# Shaping a nanobody for an acidic helical surface

How does a protein grip a surface crowded with negative charge? The target here, a bacterial HPt domain-containing protein, presents helices on which glutamates and aspartates surround small patches of leucine, isoleucine and alanine. Those acids are comfortable in water, and a binder has to compensate for the water it displaces.

The target sequence: MGQIWTIDDLADRGFVVEDGLEMCAGDEELYLEVLEEALAEGEEKIPLLRRLYEQKDYEGYLVEVHGLKNAMRSIGANHLSEAAKIQEFAVKEQTYEKIDENVEALLLEYQDVVDTLKELFRS

The starting nanobody: EVQLVESGGGLVQAGESLRLSCAASGSTSGIRVMGWYRQPPGKQREGVAAINTRGRTLYAESVKGRFAISKANAKNTVYLQMNSLRPEDTAVYYCKVQIGFVSYWGQGTQVTVSS

Predicted starting complex, target first:
């Protein structure tokens, strides 16, 4: 049952590992460091995003989804990066219905990414 | 496209339970998230519960511990078990699915909880 996780196992969870490695110039050790930073950031940013959305602090929410878009792209979590980009665009256009419709899906996916990274670093 | 058919709404007394169902049909491949939203009288529509393809759930704080979302993948059906209902749960409940980044909505089903 205690399977050891590797970077390649991320692909089974929807990461485009080749893209993340390319952002790190193919350096696996650097990629692992970036992944570990993404884990730590995600543990803090998920509750932050929820609070900002619930408080309708769209200026703060914009900052955080902009950062999420970039952070997820850098590690190959491309679907979540695109979800964050859509949220960023919706804030800039003030299309709040689009924010309301998609925030739960974004938070669920972000938690899945964080849990995947936890598995990688706890094995 | 995708059609959503909700059922299970009705009038109940406070403290009773209801179970909502929502069946998705049509072009249902690629559903990533299914969920329930509600619109109380005179208020904006709000999220109630959501579930993704991995089974992870999210609940509004006001329903946590009382409501349970679940799904039957073979039927593309999502359920909302609503226990310990309160008058403030009175609302039109909407099913939503997300395919890619597009949301599809049901027509809504009325839930009324009398004291």
């Amino acid at each position: 049952m205690g399977q050891i996780w590797t970077i390649d196992d991320l692909a089974d969870r929807g990461f485009v590992v080749e893209d993340g490695l390319e952002m790190c110039a193919g350096d696996e050790e650097l990629y692992l460091e970036v992944l570990e930073e993404a884990l730590a950031e995600g543990e803090e940013k998920i509750p932050l995003l929820r609070r900002l959305y619930e408080q309708k602090d769209y200026e703060g929410y914009l900052v955080e989804v902009h950062g999420l878009k970039n952070a997820m792209r850098s590690i190959g979590a491309n679907h979540l990066s695109e979800a964050a980009k859509i949220q960023e665009f919706a804030v800039k256009e003030q299309t709040y219905e689009k924010i309301d419709e998609n925030v739960e899906a974004l938070l669920l996916e972000y938690q899945d990414v964080v849990d995947t990274l936890k598995e990688l670093f706890r094995s | 496209e995708v059609q959503l058919v909700e059922s299970g709404g009705g009038l109940v007394q406070a403290g009773e339970s209801l179970r909502l169902s929502c069946a998705a049909s049509g072009s249902t491949s690629g559903i990533r998230v299914m969920g329930w939203y509600r619109q109380p009288p005179g208020k904006q529509r709000e999220g109630v519960a959501a579930i993704n393809t991995r089974g992870r759930t999210l609940y509004a704080e006001s329903v946590k511990g009382r409501f349970a979302i679940s799904k039957a993948n073979a039927k593309n059906t999502v359920y909302l078990q609503m226990n310990s209902l309160r008058p403030e749960d009175t609302a039109v409940y909407y099913c939503k699915v997300q395919i890619g980044f597009v949301s599809y909505w049901g027509q809504g089903t009325q839930v009324t909880v009398s004291s």

Residues are numbered sequentially along each chain, without antibody-specific numbering. All structures and binding effects here are computed from modelled interfaces, and none is measured. Each design is compared with the baseline, the best design up to that point.

## R32L

The binder's Arg32, in CDR1, forms a salt bridge with the target's Glu109 and lies against its His79, making a hydrogen bond there. Is R32L expected to increase affinity?

No, a large decrease is expected, and the model cannot place the variant reliably. Leucine has neither charge nor a side-chain hydrogen-bond donor, so losing those polar links is the likely cause.

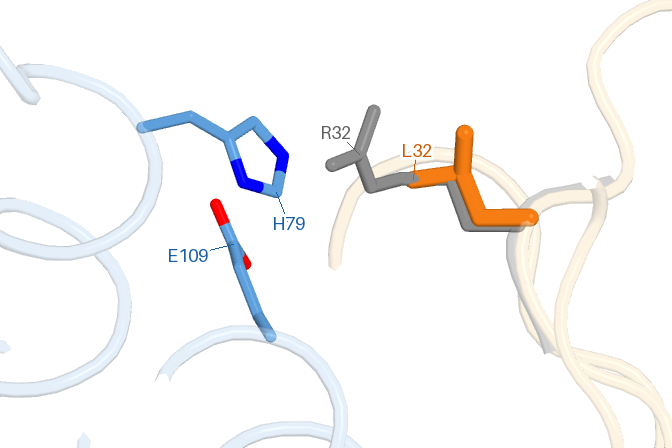
R32L beside the target's His79 and Glu109, with the old side chain in gray, the new one in orange and target residues in blue. Throughout, dashed lines are the polar contacts of just the one model drawn; the discussion ignores those that don't recur across predictions.

## V33L

Next door, the binder's Val33 rests on the target's Ala105. Does V33L leave binding better or worse than the baseline?

Worse, by prediction. Leucine still meets Ala105 but finds no new partner, suggesting that a compact side chain suits this spot against the helix.

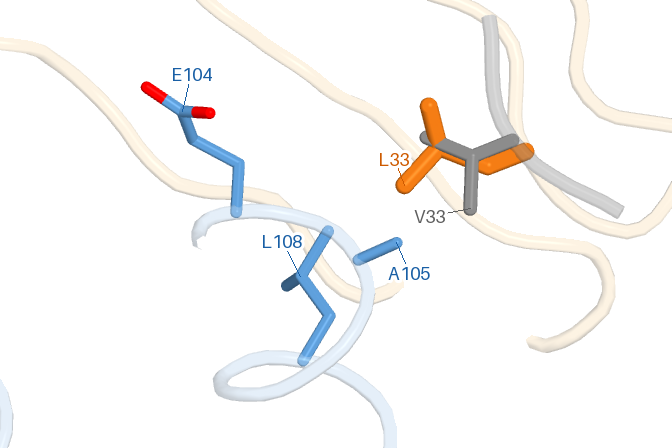
V33L with the target's Glu104, Ala105 and Leu108.

## S103T

The binder's Ser103, in CDR3, just grazes the target's Glu101 and Asn102. Does the S103T variant show enhanced affinity?

No, predicted affinity is comparable. Threonine keeps a hydroxyl and only brushes Asn102, so its extra methyl group seems to add little. Serine stays.

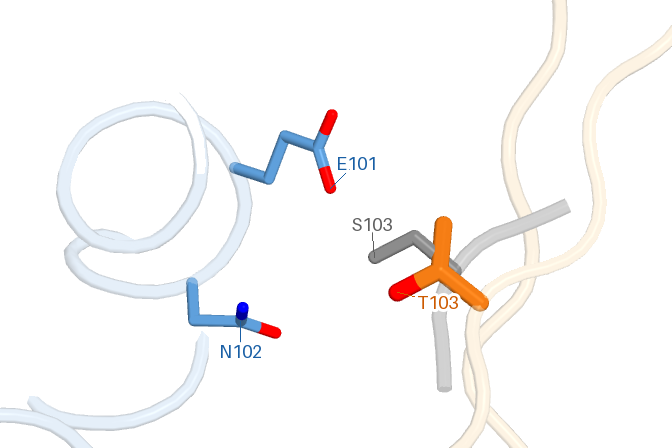
S103T with the target's Glu101 and Asn102.

## Y59T

The binder's Tyr59, in CDR2, makes only glancing contact with the target's Arg50. What is the consequence of Y59T for binding?

Predicted binding is essentially unaltered. A hydrogen bond to Arg50 appears, but it uses the binder's backbone, and the side chain probably matters little. The baseline keeps tyrosine.

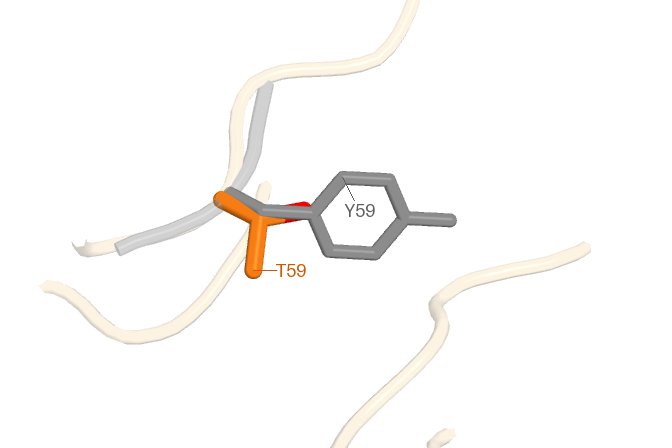
Y59T, with no target residue close enough to be drawn.

## R54L and Q98A

The binder's Arg54, in CDR2, pairs with the target's Asp112 but also presses against its like-charged Arg13. In CDR3, Gln98 hydrogen-bonds to the target's Asn102. How would R54L with Q98A change engagement?

The pair is predicted to weaken it greatly, and no dependable binding geometry emerges. Both substitutions remove polar groups that had partners, which may explain the loss, though their shares cannot be separated.

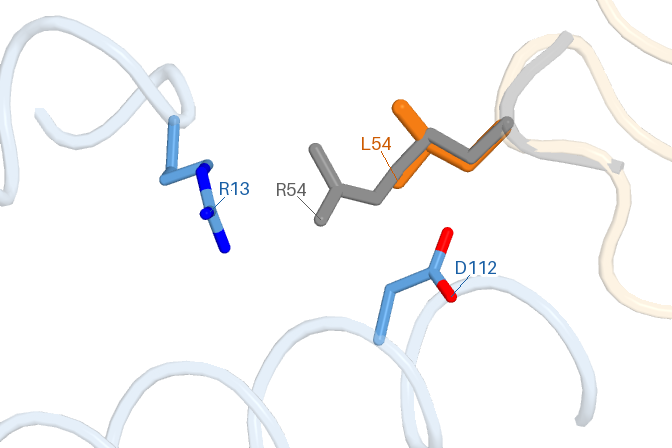
R54L near the target's Arg13 and Asp112, with the variant laid onto the earlier design's pose.

## R54N and L58I

The binder's Arg54 sits between the target's Asp112 and Arg13, while Leu58, also in CDR2, lies on the target's Glu104 and Leu108. Is R54N with L58I expected to increase affinity?

Yes, an increase is expected, and this design becomes the baseline. Asn54 hydrogen-bonds to Asp112 without bringing positive charge near Arg13. Ile58 keeps leucine's contacts and adds the target's Arg50 and Leu107, while the binder's framework Tyr37 settles against the target's Glu101. Reduced repulsion and broader packing are both plausible reasons, but neither substitution is tested alone.

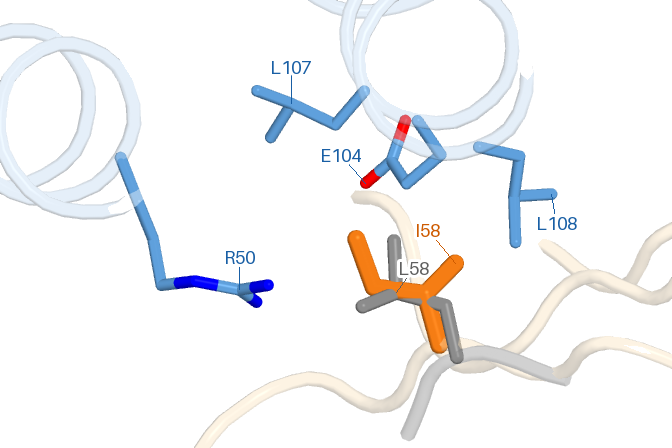
L58I with the target's Arg50, Glu104, Leu107 and Leu108.

## V33Y

The binder's Val33 still sits on the target's Ala105. Is binding better or worse with V33Y?

Far worse, the prediction says, with no trustworthy placement on the target. Together with the leucine result, this suggests limited room at position 33, which an aromatic ring would badly overfill.

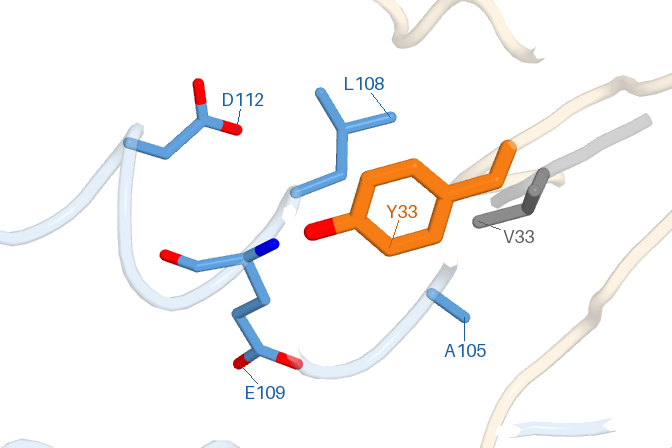
V33Y with the target's Ala105, Leu108, Glu109 and Asp112.

## F101Y

The binder's Phe101, in CDR3, nestles against the target's His79, Glu82, Ala83 and Ile86. Does F101Y enhance affinity over the baseline?

No, predicted affinity is diminished. Tyrosine touches the same residues, and the binder's Ser103 even gains a hydrogen bond to the target's Asn102. The contacts do not explain the decline, though the added hydroxyl may be costly to pull from water onto a partly nonpolar patch.

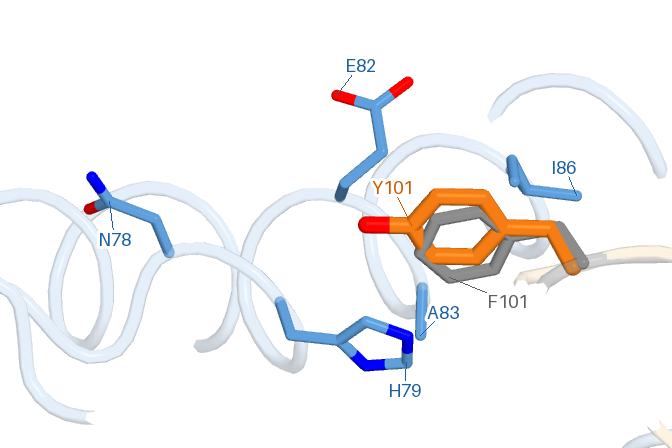
F101Y with the target's Asn78, His79, Glu82, Ala83 and Ile86.

## G100E

The binder's Gly100, in CDR3, lightly brushes the target's His79. What does G100E mean for binding?

Enhanced binding is predicted, and Glu100 joins the baseline. The contacts offer no explanation: glutamate has no lasting partner on the target, and the binder's Lys64 moves near the target's like-charged Arg50. One possibility is that replacing flexible glycine steadies the loop carrying Phe101.

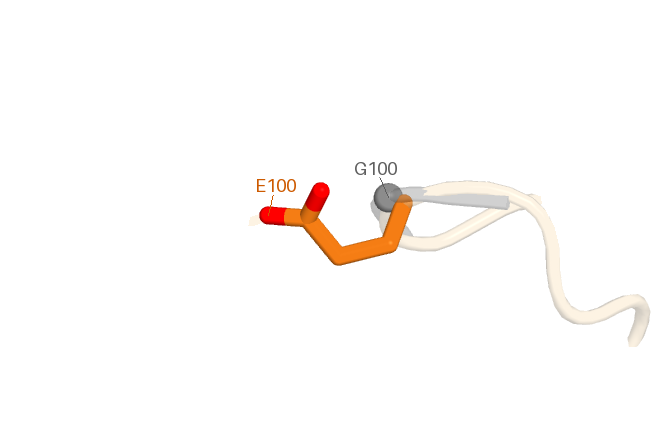
G100E, with no target residue near enough to be shown.

## N52K

The binder's Asn52, in CDR2, hydrogen-bonds to the target's Asp112. How would N52K alter engagement?

It weakens predicted engagement sharply, leaving the model unsure where the binder sits. Lysine might seem a natural partner for aspartate, but it is much longer than asparagine and probably cannot fit while keeping its charge by the acid.

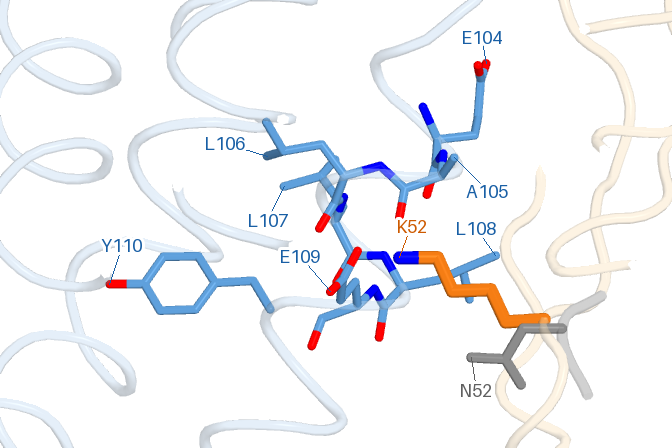
N52K beside the target's residues Glu104 through Tyr110, with the variant laid onto the earlier design's pose.

## S103G

The binder's Ser103 has only faint contact with the target's Glu101 and Asn102. Should we expect S103G to raise affinity?

No, a large decrease is expected. Glycine makes no persistent contact with the target, but losing so light a touch hardly accounts for the drop. Extra backbone freedom may unsettle CDR3, which would fit with threonine being tolerated.

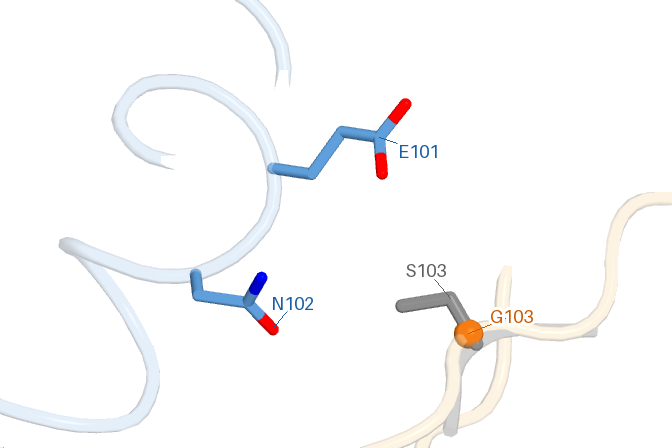
S103G with the target's Glu101 and Asn102.

## R56S and F101Y

The binder's Arg56, in CDR2, stretches across the target's Leu108 and Gln111 and forms salt bridges with its Asp112 and Asp115. Phe101 occupies the patch around the target's Ala83. Does R56S with F101Y leave binding better or worse?

Far worse in the prediction, with no convincing bound arrangement. F101Y alone caused a smaller decline on an earlier baseline, so R56S probably adds to the damage. Serine has neither the reach nor the charge to replace arginine.

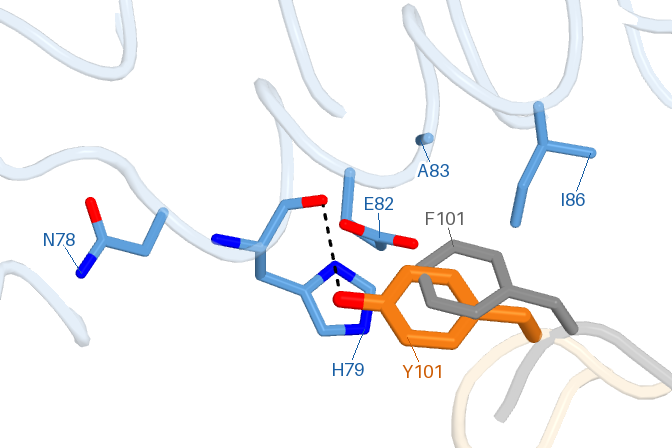
F101Y, from the paired substitution, with the target's Asn78, His79, Glu82, Ala83 and Ile86.

## I58L and F101L

The binder's Ile58 contacts the target's Arg50, Glu104, Leu107 and Leu108, while Phe101 covers its His79, Glu82, Ala83 and Ile86. Does combining I58L and F101L enhance affinity?

No, computed affinity is diminished. Leu58 loses touch with Arg50, and Leu101 keeps the same neighbours but lacks the broad face of a ring. Either could loosen the packing, and this design cannot tell us which.

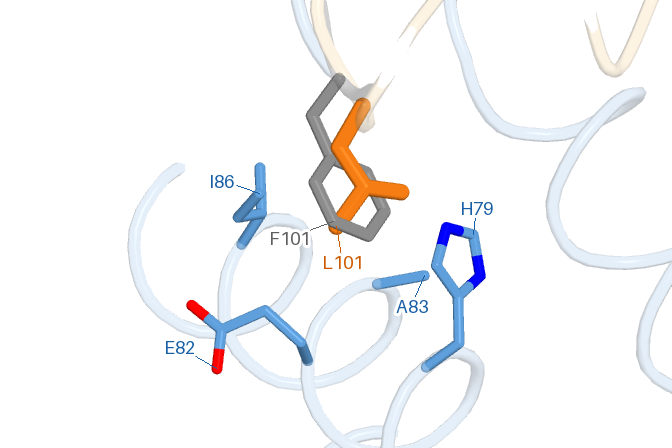
F101L with the target's His79, Glu82, Ala83 and Ile86.

## N52K and I58N

The binder's Asn52 bonds to the target's Asp112, and Ile58 sits on the patch containing the target's Leu107 and Leu108. What follows for binding from N52K with I58N?

Predicted binding is greatly reduced, and the model settles on no credible complex. N52K does as much alone, so we learn little about I58N, although a polar amide would seem an awkward match for leucines.

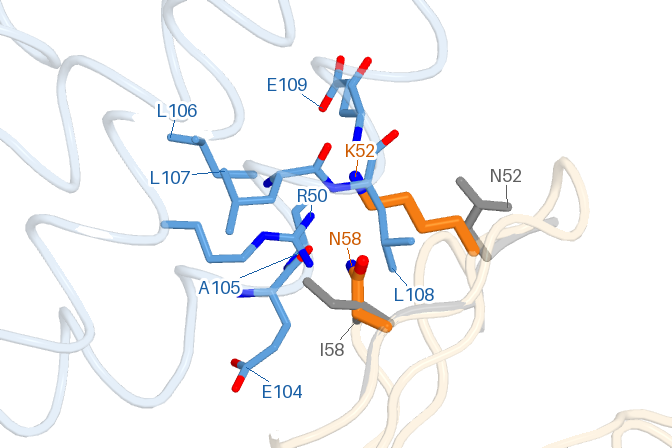
I58N and N52K with the target's Arg50 and Glu104 through Glu109, the variant laid onto the earlier design's pose.

## S103N

The binder's Ser103 sits at the fringe of the target's Glu101 and Asn102. How would S103N change engagement?

It strengthens predicted engagement, and Asn103 is carried forward. The new residue hydrogen-bonds to Asn102, and the binder's Lys64 no longer lies close to the target's Arg50. An amide probably reaches this partner more readily than the short hydroxyl side chains of serine and threonine.

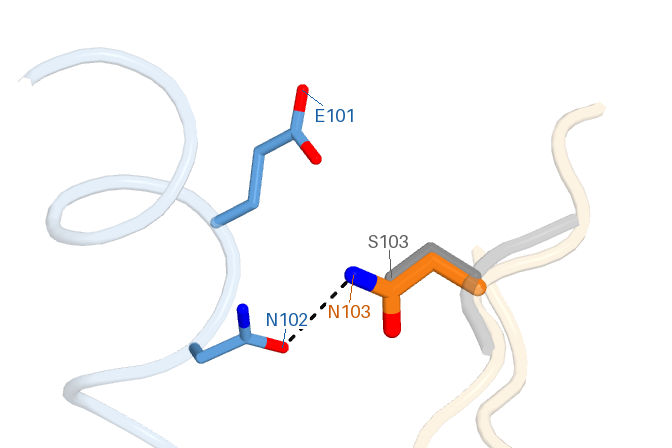
S103N with the target's Glu101 and Asn102.

## A50E

The binder's Ala50, in CDR2, skims the target's Glu104 and Leu108. Is A50E expected to increase affinity?

No, a decrease is expected. Glu50 hydrogen-bonds to the backbone of the target's Ala105, but the binder's Tyr37 loses its hydrogen bond to Glu104 and packs against the target's Glu101 instead. Crowding another acid beside Glu104 probably costs more than the new contacts return.

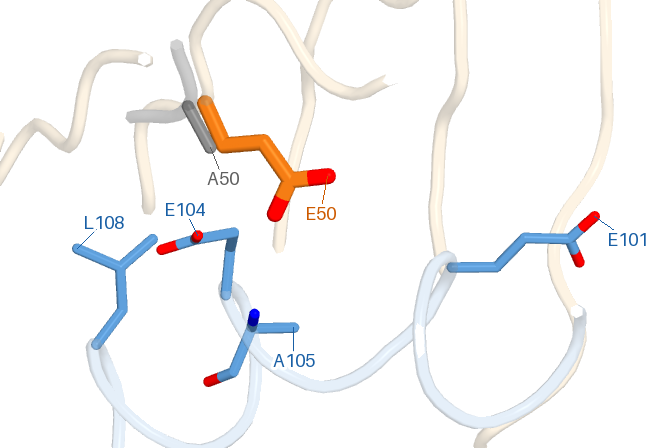
A50E with the target's Glu101, Glu104, Ala105 and Leu108.

## The resulting design

The best design overall carries R54N, L58I, G100E and S103N. It is predicted to bind far better than the starting nanobody, and its interface is modelled with confidence.

Its sequence: EVQLVESGGGLVQAGESLRLSCAASGSTSGIRVMGWYRQPPGKQREGVAAINTNGRTIYAESVKGRFAISKANAKNTVYLQMNSLRPEDTAVYYCKVQIEFVNYWGQGTQVTVSS

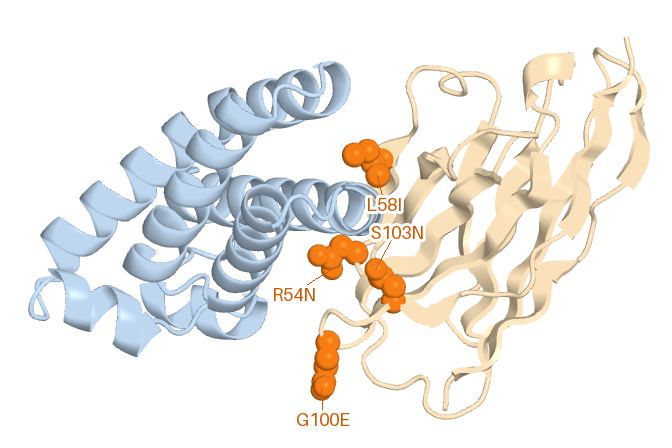
The whole final complex, with the target in pale blue, the binder in pale orange and side chains that differ from the start as orange spheres.

## What this target wants

The predictions favor positive charge where it can reach an acid: the binder's Arg32 at the target's Glu109, and Arg56 at its Asp112 and Asp115. Close to Asp112, they favor short amides at binder positions 52 and 54. The binder's Gln98 and Asn103 likewise offer amides to the target's Asn102.

Nonpolar contacts appear to need the proper shape. The binder's compact Val33 suits the target's Ala105, Ile58 covers its Leu107 and Leu108, and Phe101 fits the patch around its Ala83 and Ile86. Glutamate is favored over glycine at binder position 100, for reasons the contacts leave open.

The binder's Tyr37, Arg45, Lys96 and Trp105 also gather around the target's Glu101, with Tyr37 bonding to Glu104 too, though none was varied.

In the binder, the predictions argue against leucine at 32, extra bulk at 33, glutamate at 50, lysine at 52, tyrosine at 101 and glycine at 103. Even on this acidic surface, they favor matching each side chain's length and shape to its partner as carefully as its charge.